# Editing a minibinder against a Treponema cupin

The target was a cupin from an unclassified Treponema, possibly a single domain of the protein.

Target sequence: MEGLKGTAFAGEGLLWAYDNKSWCIGIKNFKPANSIESLDCLEVHRATDEIFVHIQGDCCLLMRDKEGSFHGAMMECGSLYKVPLGVWHTTVTKPGAKMVIAEKSGTDMTNSEIMRLDAKEQAAAKAAVKAAGF

Starting minibinder: QLPRYDLRDDMAVMQDYFNQGKASYKETGKFALPPDFKADLAKQGYSPEQIEAMKREIRANAKKLGIKDENLPGFD

This is the structural model for those sequences.
């Protein structure tokens, strides 16, 4: 039975496990670029909300508000988090982290952006991650 | 399954080059990568195969914006 075969992903980073051309679901594991030590940018999607469901490990969801302040929250197993369209965000993780993500199909470089953080901004972002309990 | 953008590593780098290409297109009518594109990525540790895959992904996204092949110099 096709529907009885699960998709597992034990590798680093992100696997887009499902895409029906309307919405897609990924399995996101730790990779070094998502570590607190490597935190140097945020992303934004202009055409989709992004859903995160926490599965395991240490995951901090970080957002930046329109005034430029950083806000972090440690994710809890089984909880669902929504990053609204247009919100600057990233996830900061430790080895062993796993979450499921969902968004609209067709999200790409034409409707997404990156914000590079300078040294002062990186320090503020990392402080917010640690203040959340990371 | 379609490639999905993770903005920390290679995807953040592709977005930077894509933005440079958009600026070039607005200014000159040509969506161009900087001349040192391949050398810069090689210094960052990307293989030739990865660099060509990134180049193809940037090209595909430029075409989604309606930029025609004659205005995409250096994209094969």

All structures and outcomes here came from computation, and no affinity was measured.

## Step 1: Q1H/M14Q/L65H

In the starting binder, the first parent, Met14 (helix 1) lay against target Met109 and Leu65 (helix 3) against target Thr110, while Gln1 had no steady partner. Relative to the parent, Q1H/M14Q/L65H was predicted to bind far worse and was dropped. It could not be placed reliably on the target, perhaps because greasy contact residues had become polar.

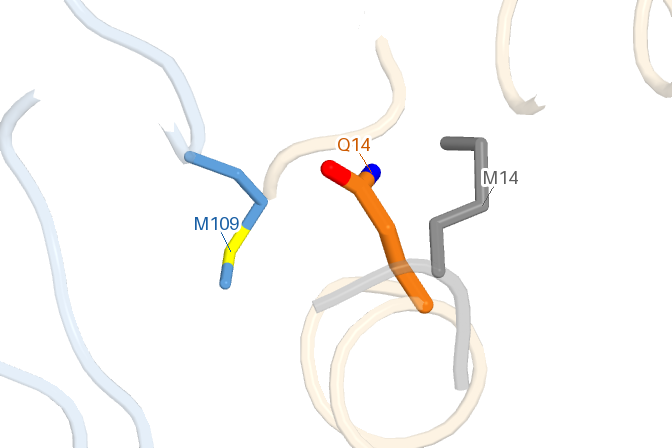
M14Q beside target Met109, with the old side chain gray, the new one orange and target residues blue. Throughout, dashed lines are the polar contacts of just the one model drawn; a bond that most other predictions lack is treated as absent in the text.

## Step 2: Y5L/R8Y/F18N

Binder loop residues Tyr5 and Arg8 had no consistent contacts, and Phe18 (helix 1) rested on target Met109. The variant was computed to be a far worse binder than the parent and was discarded. No dependable binding geometry emerged. Losing the ring beside Met109 was one possible cause.

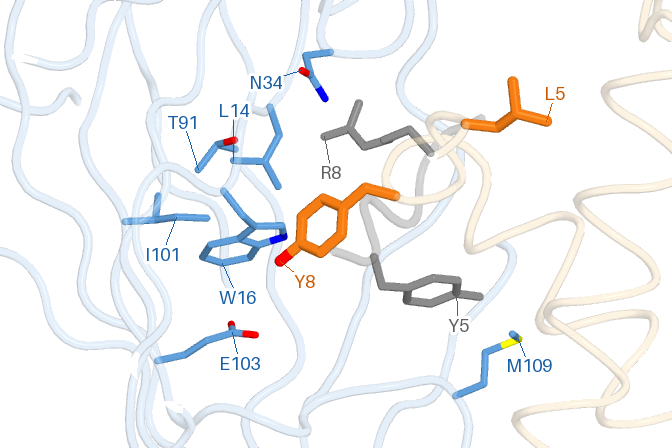
R8Y and Y5L laid onto the parent's pose, near target residues including Leu14, Trp16 and Glu103.

## Step 3: Q15Y

Binder Gln15 (helix 1) touched target Met109 and Ile114 and hydrogen-bonded to the Met109 backbone. Predicted engagement of the target intensified, and Q15Y became the parent. Tyr15 gave up the hydrogen bond but spanned target Met109, Glu113 and Ile114, while binder Asn61 gained a bond to the target's Thr110 backbone. A broad ring probably covered this partly nonpolar patch better than an amide.

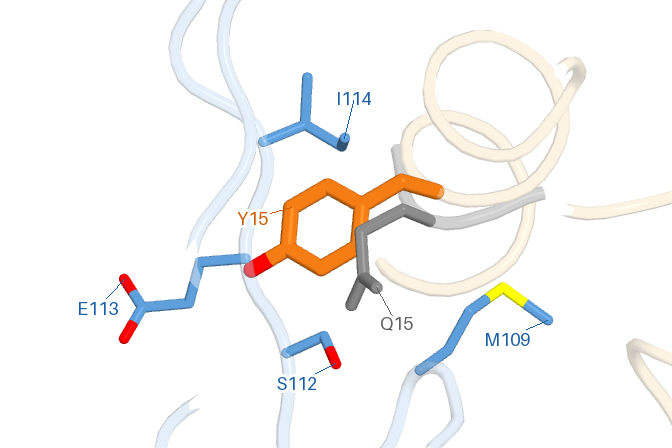
Q15Y with target Met109, Ser112, Glu113 and Ile114.

## Step 4: R4N/D6N/K43A/R56E

Binder loop residue Asp6 touched target Leu14. Arg4 (loop), Lys43 (helix 2) and Arg56 (helix 3) had no lasting partners. These edits made the modelled interaction stronger, and all were kept. Asn6 only grazed Leu14, the other new residues made no steady contact, and binder Lys64 stopped leaning on target Asp108. The contacts did not explain the gain.

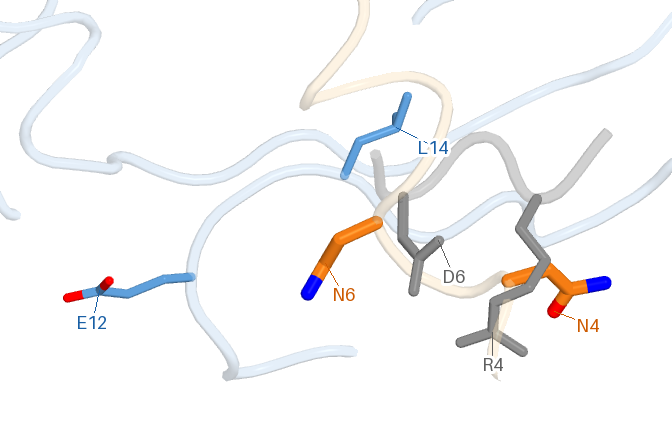
D6N and R4N near target Glu12 and Leu14.

## Step 5: N6M/F18S/L65V

Binder Asn6 grazed target Leu14, while Phe18 and Leu65 covered target Met109 and Thr110. Predicted binding was far worse than the parent's, and the edits were dropped. Met6 stayed marginal, and Ser18 and Val65 hardly reached their partners. Binder Asn61 and Asp9 lost hydrogen bonds to target Met109 and Lys31, respectively. The shorter side chains probably left the target's Met109 loop poorly covered.

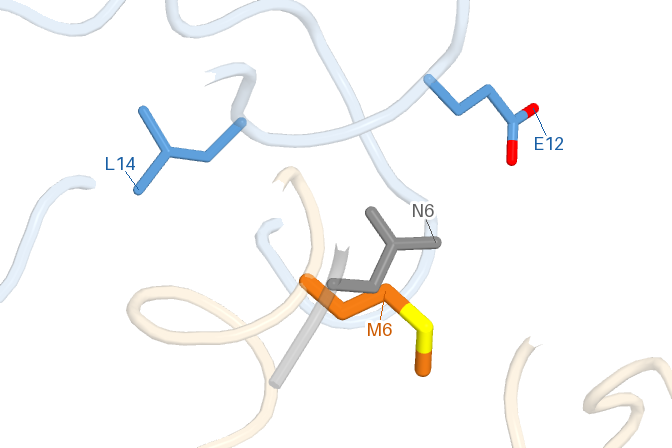
N6M near target Glu12 and Leu14.

## Step 6: D16Y

Binder Asp16 (helix 1) formed a salt bridge with target Arg116. The variant was predicted to be a far worse binder, so the parent stood. Tyr16 scarcely met Arg116, and the binder shifted, breaking its Arg8 hydrogen bond to target His45 and its Met11 contact with target Asp108. Beyond removing a charge pair, the bulky ring may have disturbed how the helix sat.

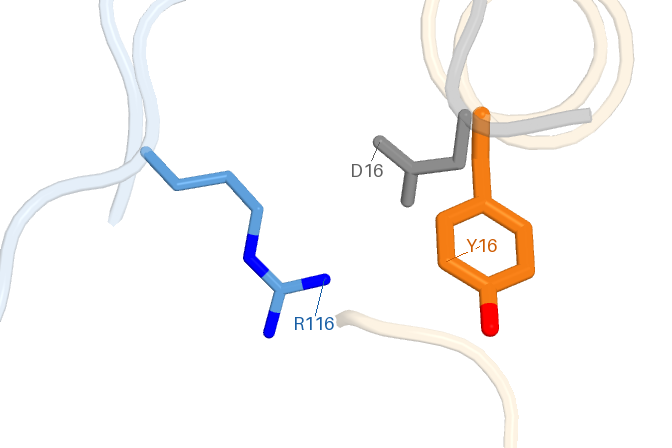
D16Y beside target Arg116.

## Step 7: L7P

Binder Leu7, in the loop before helix 1, had no regular contact. Computed engagement intensified, and L7P was carried forward. Pro7 also stayed clear, but binder Arg8 and Lys64 gained hydrogen bonds to the target backbone at Thr107 and Gly106, respectively. Arg8 released target His45, and binder Tyr15 left target Met109. Proline restricts the backbone and may have held the loop in a useful shape.

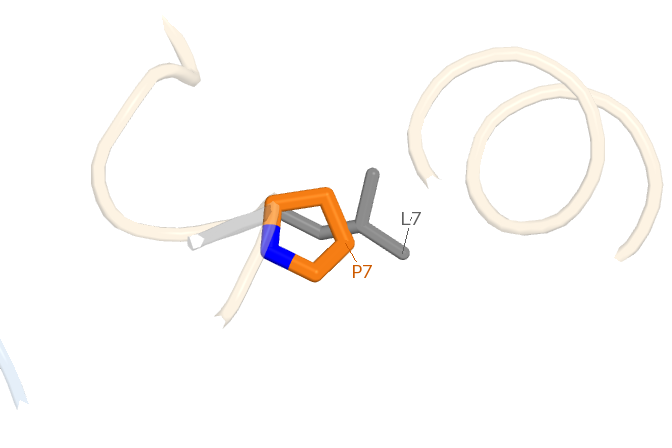
L7P, with no target residue close enough to draw.

## Step 8: R8V/D9A/A12V/L65M

Binder Arg8 contacted target Trp16 and Thr107, and Asp9 (helix 1) bonded to target Leu14 and paired with target Lys31. Binder Ala12 met target Ile114 and Arg116, and Leu65 met target Thr110. The edits made the predicted interaction far weaker and were discarded. The variant's placement was uncertain, plausibly because valine and alanine could not replace the charged anchors.

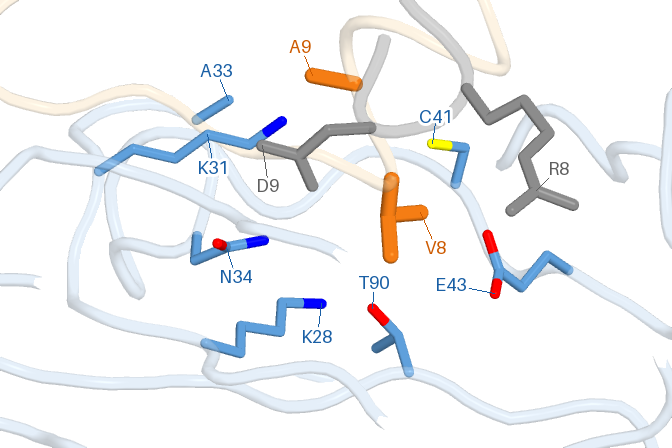
R8V and D9A laid onto the parent's pose, near target residues including Lys28, Lys31 and Glu43.

## Step 9: A12P

Binder Ala12 (helix 1) touched target Ile114, and its backbone bonded to target Arg116. A12P was expected to bind about as well as the parent and was not adopted here. Pro12 kept both contacts and added target Cys41. The site seemed to accommodate a compact ring without clearly rewarding it.

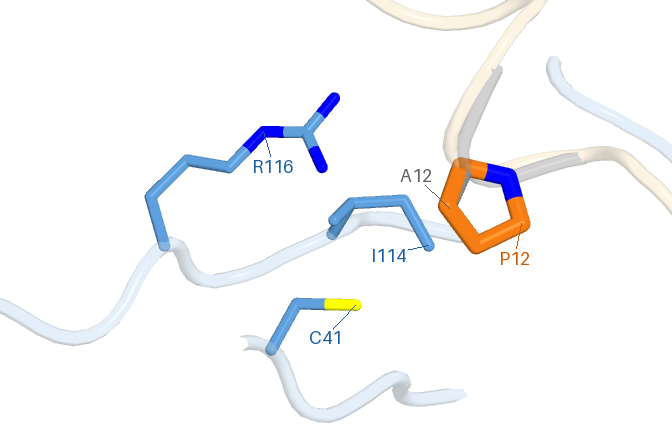
A12P with target Cys41, Ile114 and Arg116.

## Step 10: N6Y/R8M/A12R/K64H

Binder Asn6 and Arg8 lay against target Trp16, and Ala12 sat by target Ile114 and Arg116. Binder Lys64 (helix 3) paired with target Asp108 and touched Gly106 and Thr110 on the same loop. The variant was modelled as a far worse binder and was dropped. It had no trustworthy pose. Losing the charges at binder positions 8 and 64, or putting arginine beside target Arg116, could have contributed.

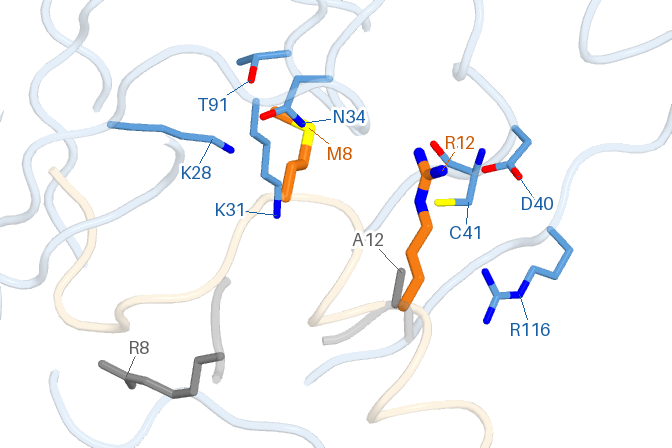
R8M and A12R laid onto the parent's pose, near target residues including Lys31, Cys41 and Arg116.

## Step 11: N6D/M14F/D16R/N61F

Binder Asn6, Met14 and Asp16 met target Trp16, Met109 and Arg116, respectively. Binder Asn61 (helix 3) hydrogen-bonded to the target backbone at Met109 and Thr110. Predicted engagement waned sharply, and the parent remained. No convincing complex formed. Phenylalanine cannot make asparagine's side-chain hydrogen bonds, and Arg16 would be expected to repel target Arg116.

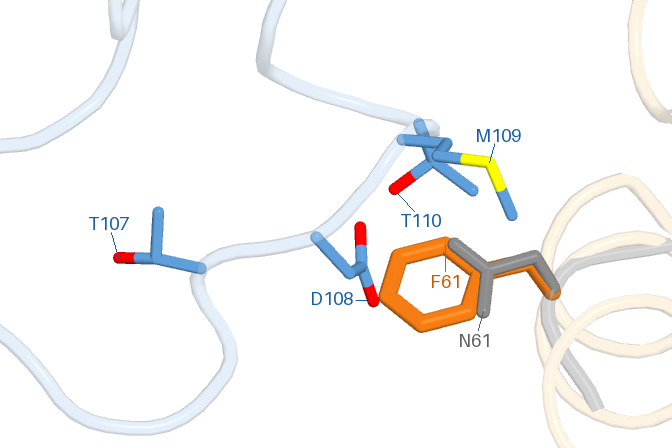
N61F laid onto the parent's pose, with target Thr107, Asp108, Met109 and Thr110.

## Step 12: A12P/D16P/A32V

Binder Ala12 touched target Ile114 and Arg116, Asp16 paired with that arginine, and loop residue Ala32 had no steady partner. The edits made the computed interaction stronger and formed the new parent. Pro12 met target Cys41 and Ile114, Pro16 only brushed Arg116, and Val32 stayed away. Binder Asn6 and Arg8 gained contact with target Leu14, though binder Arg8 and Asp9 lost hydrogen bonds to the target backbone.

A12P alone had been neutral, so the gain probably involved the other edits or the combination. The salt bridge was evidently dispensable here, suggesting that its loss was not the whole problem with D16Y.

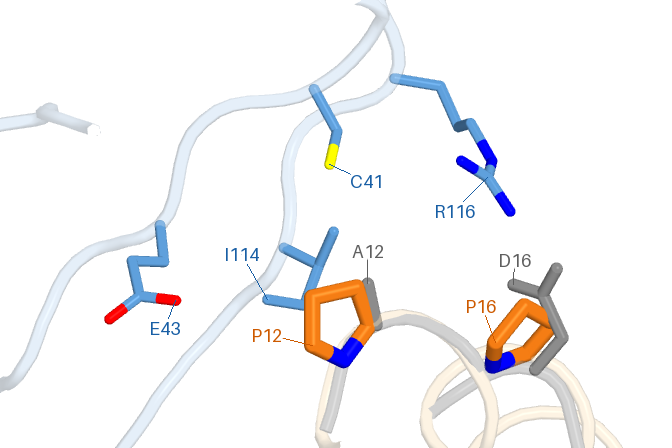
A12P and D16P with target Cys41, Glu43, Ile114 and Arg116.

## Step 13: I58L/K64R

In helix 3, binder Ile58 skimmed target Met109, and Lys64 contacted target Gly106, Asp108 and Thr110. The pair was predicted to bind worse than the parent and was dropped. Leu58 reached Met109, and Arg64 kept the Asp108 salt bridge but lost Gly106 and Thr110. Binder Asn6 and Arg8 also left target Leu14. Lysine's slimmer tip may have fitted the target loop better, though neither edit was tested alone.

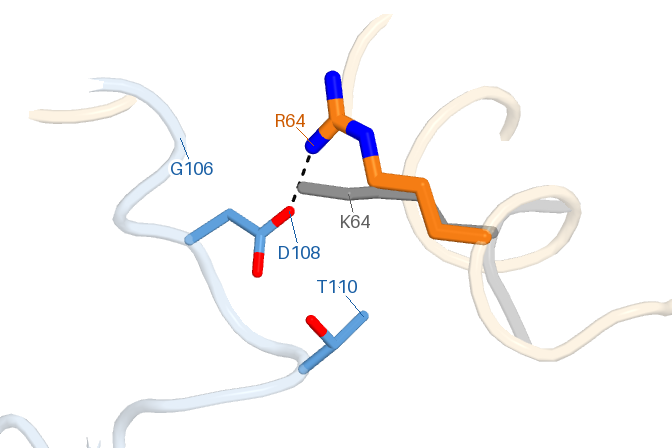
K64R with target Gly106, Asp108 and Thr110.

## Step 14: D40E

Binder Asp40 (helix 2) had no persistent contact. The variant was predicted to be about as good a binder as the parent, which was retained. Glu40 also stayed off the target, with only minor contact changes elsewhere. A like-charged swap outside the interface probably had little to act on.

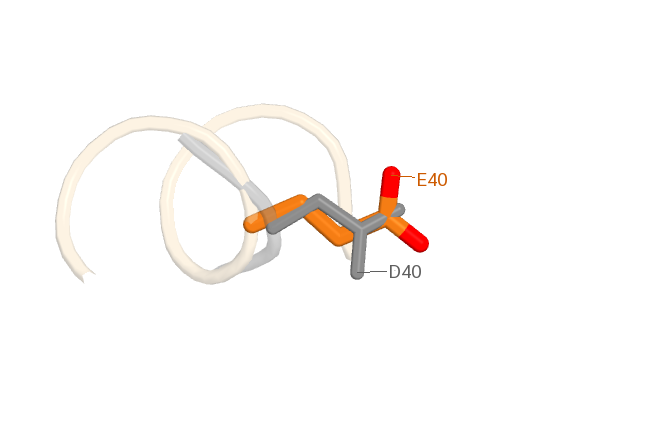
D40E, with no target residue near enough to draw.

## Step 15: R8E/D10M/M11H/Y15K

Binder Arg8 now formed salt bridges with target Glu43, Glu50 and Glu103, and Asp10 paired with target Lys31. Binder Met11 and Tyr15 covered target Met109, Ile114 and their neighbors. Modelled engagement waned steeply, and the edits were discarded. The variant could not be positioned with confidence. Glu8 would face an acidic cluster, and His11 and Lys15 probably suited the nonpolar patch poorly.

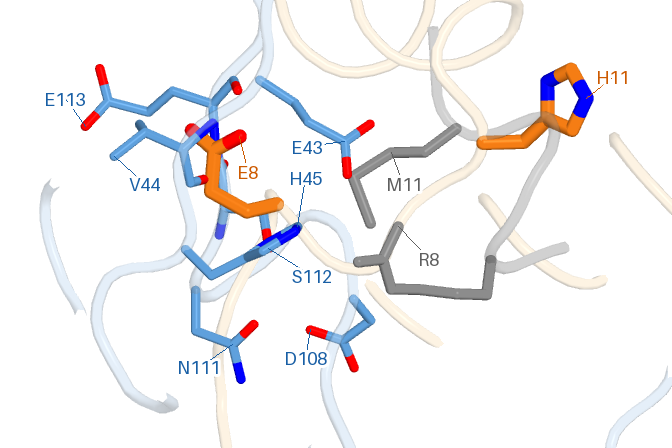
R8E and M11H laid onto the parent's pose, near target residues including Glu43, His45 and Asp108.

## Step 16: D10A

Binder Asp10 (helix 1) formed a salt bridge with target Lys31. D10A made the predicted interaction weaker and was not kept. Ala10 had no steady contact, and binder Asn6 and Arg8 lost target Leu14, although binder Asp9 regained a bond to its backbone. The charge pair probably helped seat the start of the helix.

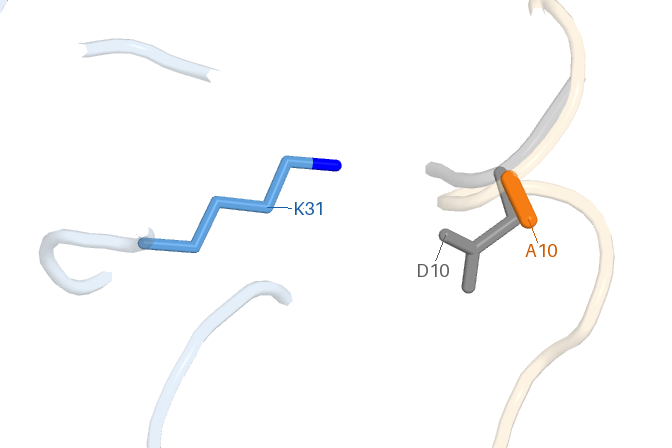
D10A beside target Lys31.

## Step 17: D9Q/M11I/Y15F/K64S

Binder Asp9 paired with target Lys28 and Lys31, and Lys64 with target Asp108. Binder Met11 and Tyr15 lay across target Met109 and Ile114. The variant was expected to bind far worse than the parent and was dropped. Ile11 and Phe15 largely preserved their contacts. Gln9 bonded to the target's Leu14 backbone but made no salt bridge, and Ser64 fell short of the target loop. The missing charge pairs seemed the likeliest cause.

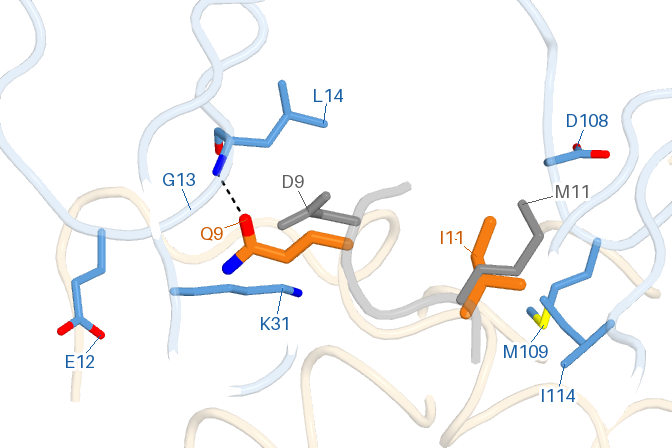
D9Q and M11I near target residues including Leu14, Lys31, Met109 and Ile114.

## Step 18: P16D/Q50V

Binder Pro16 only brushed target Arg116, and Gln50 (helix 3) had no stable partner. The variant was computed to be a better binder than the parent and replaced it. Asp16 restored the Arg116 salt bridge, Val50 stayed off the target, and binder Gln1 reached target Leu14 and Leu15. The recovered charge pair plausibly helped, though its effect was not separated from Q50V.

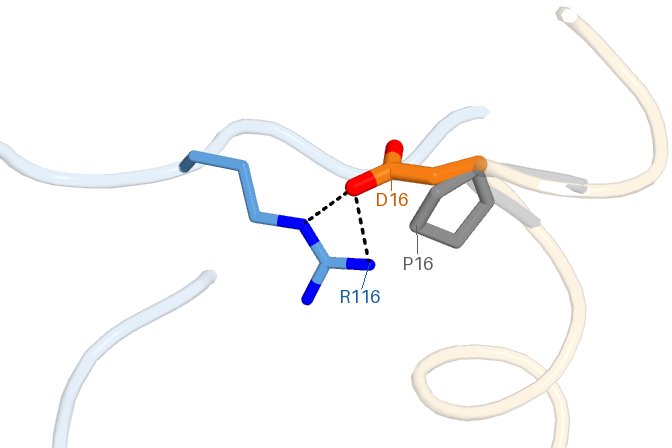
P16D beside target Arg116.

## The resulting design

The best design came from step 18 and carried R4N/D6N/L7P/A12P/Q15Y/A32V/K43A/Q50V/R56E. It was predicted to bind far better than the start, with a confidently modelled interface.

Final sequence: QLPNYNPRDDMPVMYDYFNQGKASYKETGKFVLPPDFKADLAAQGYSPEVIEAMKEEIRANAKKLGIKDENLPGFD

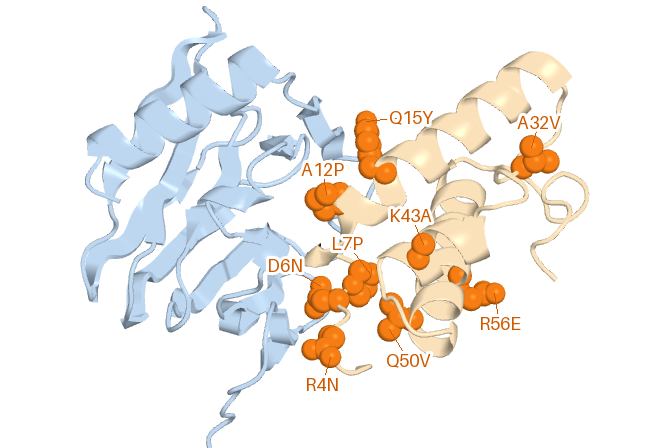
The final complex, with the target pale blue, the binder pale orange and side chains that differ from the start as orange spheres.

## What the target wants

The predictions favored nonpolar cover over target Met109, Thr110 and Ile114, supplied by binder Met11, Met14, Tyr15, Phe18 and Leu65. Tyrosine at position 15 helped on its own, and compact alanine or proline fitted position 12. Binder Asn61 and Lys64 held the same target loop through hydrogen bonds to its backbone and a salt bridge with target Asp108.

They also favored matched charges around this patch: binder Arg8 against target Glu43, Glu50 and Glu103, binder Asp9 and Asp10 by target Lys28 and Lys31, and binder Asp16 by target Arg116. Proline at binder position 7 helped without touching the target, probably by shaping the loop.

The predictions argued against a bulky ring at binder position 16 and against removing the Asp10 charge. Variants that neutralized or reversed the charges at positions 8, 9 or 64, replaced Asn61, or made the nonpolar residues smaller or more polar also fared badly, though those edits came in groups and shared the blame.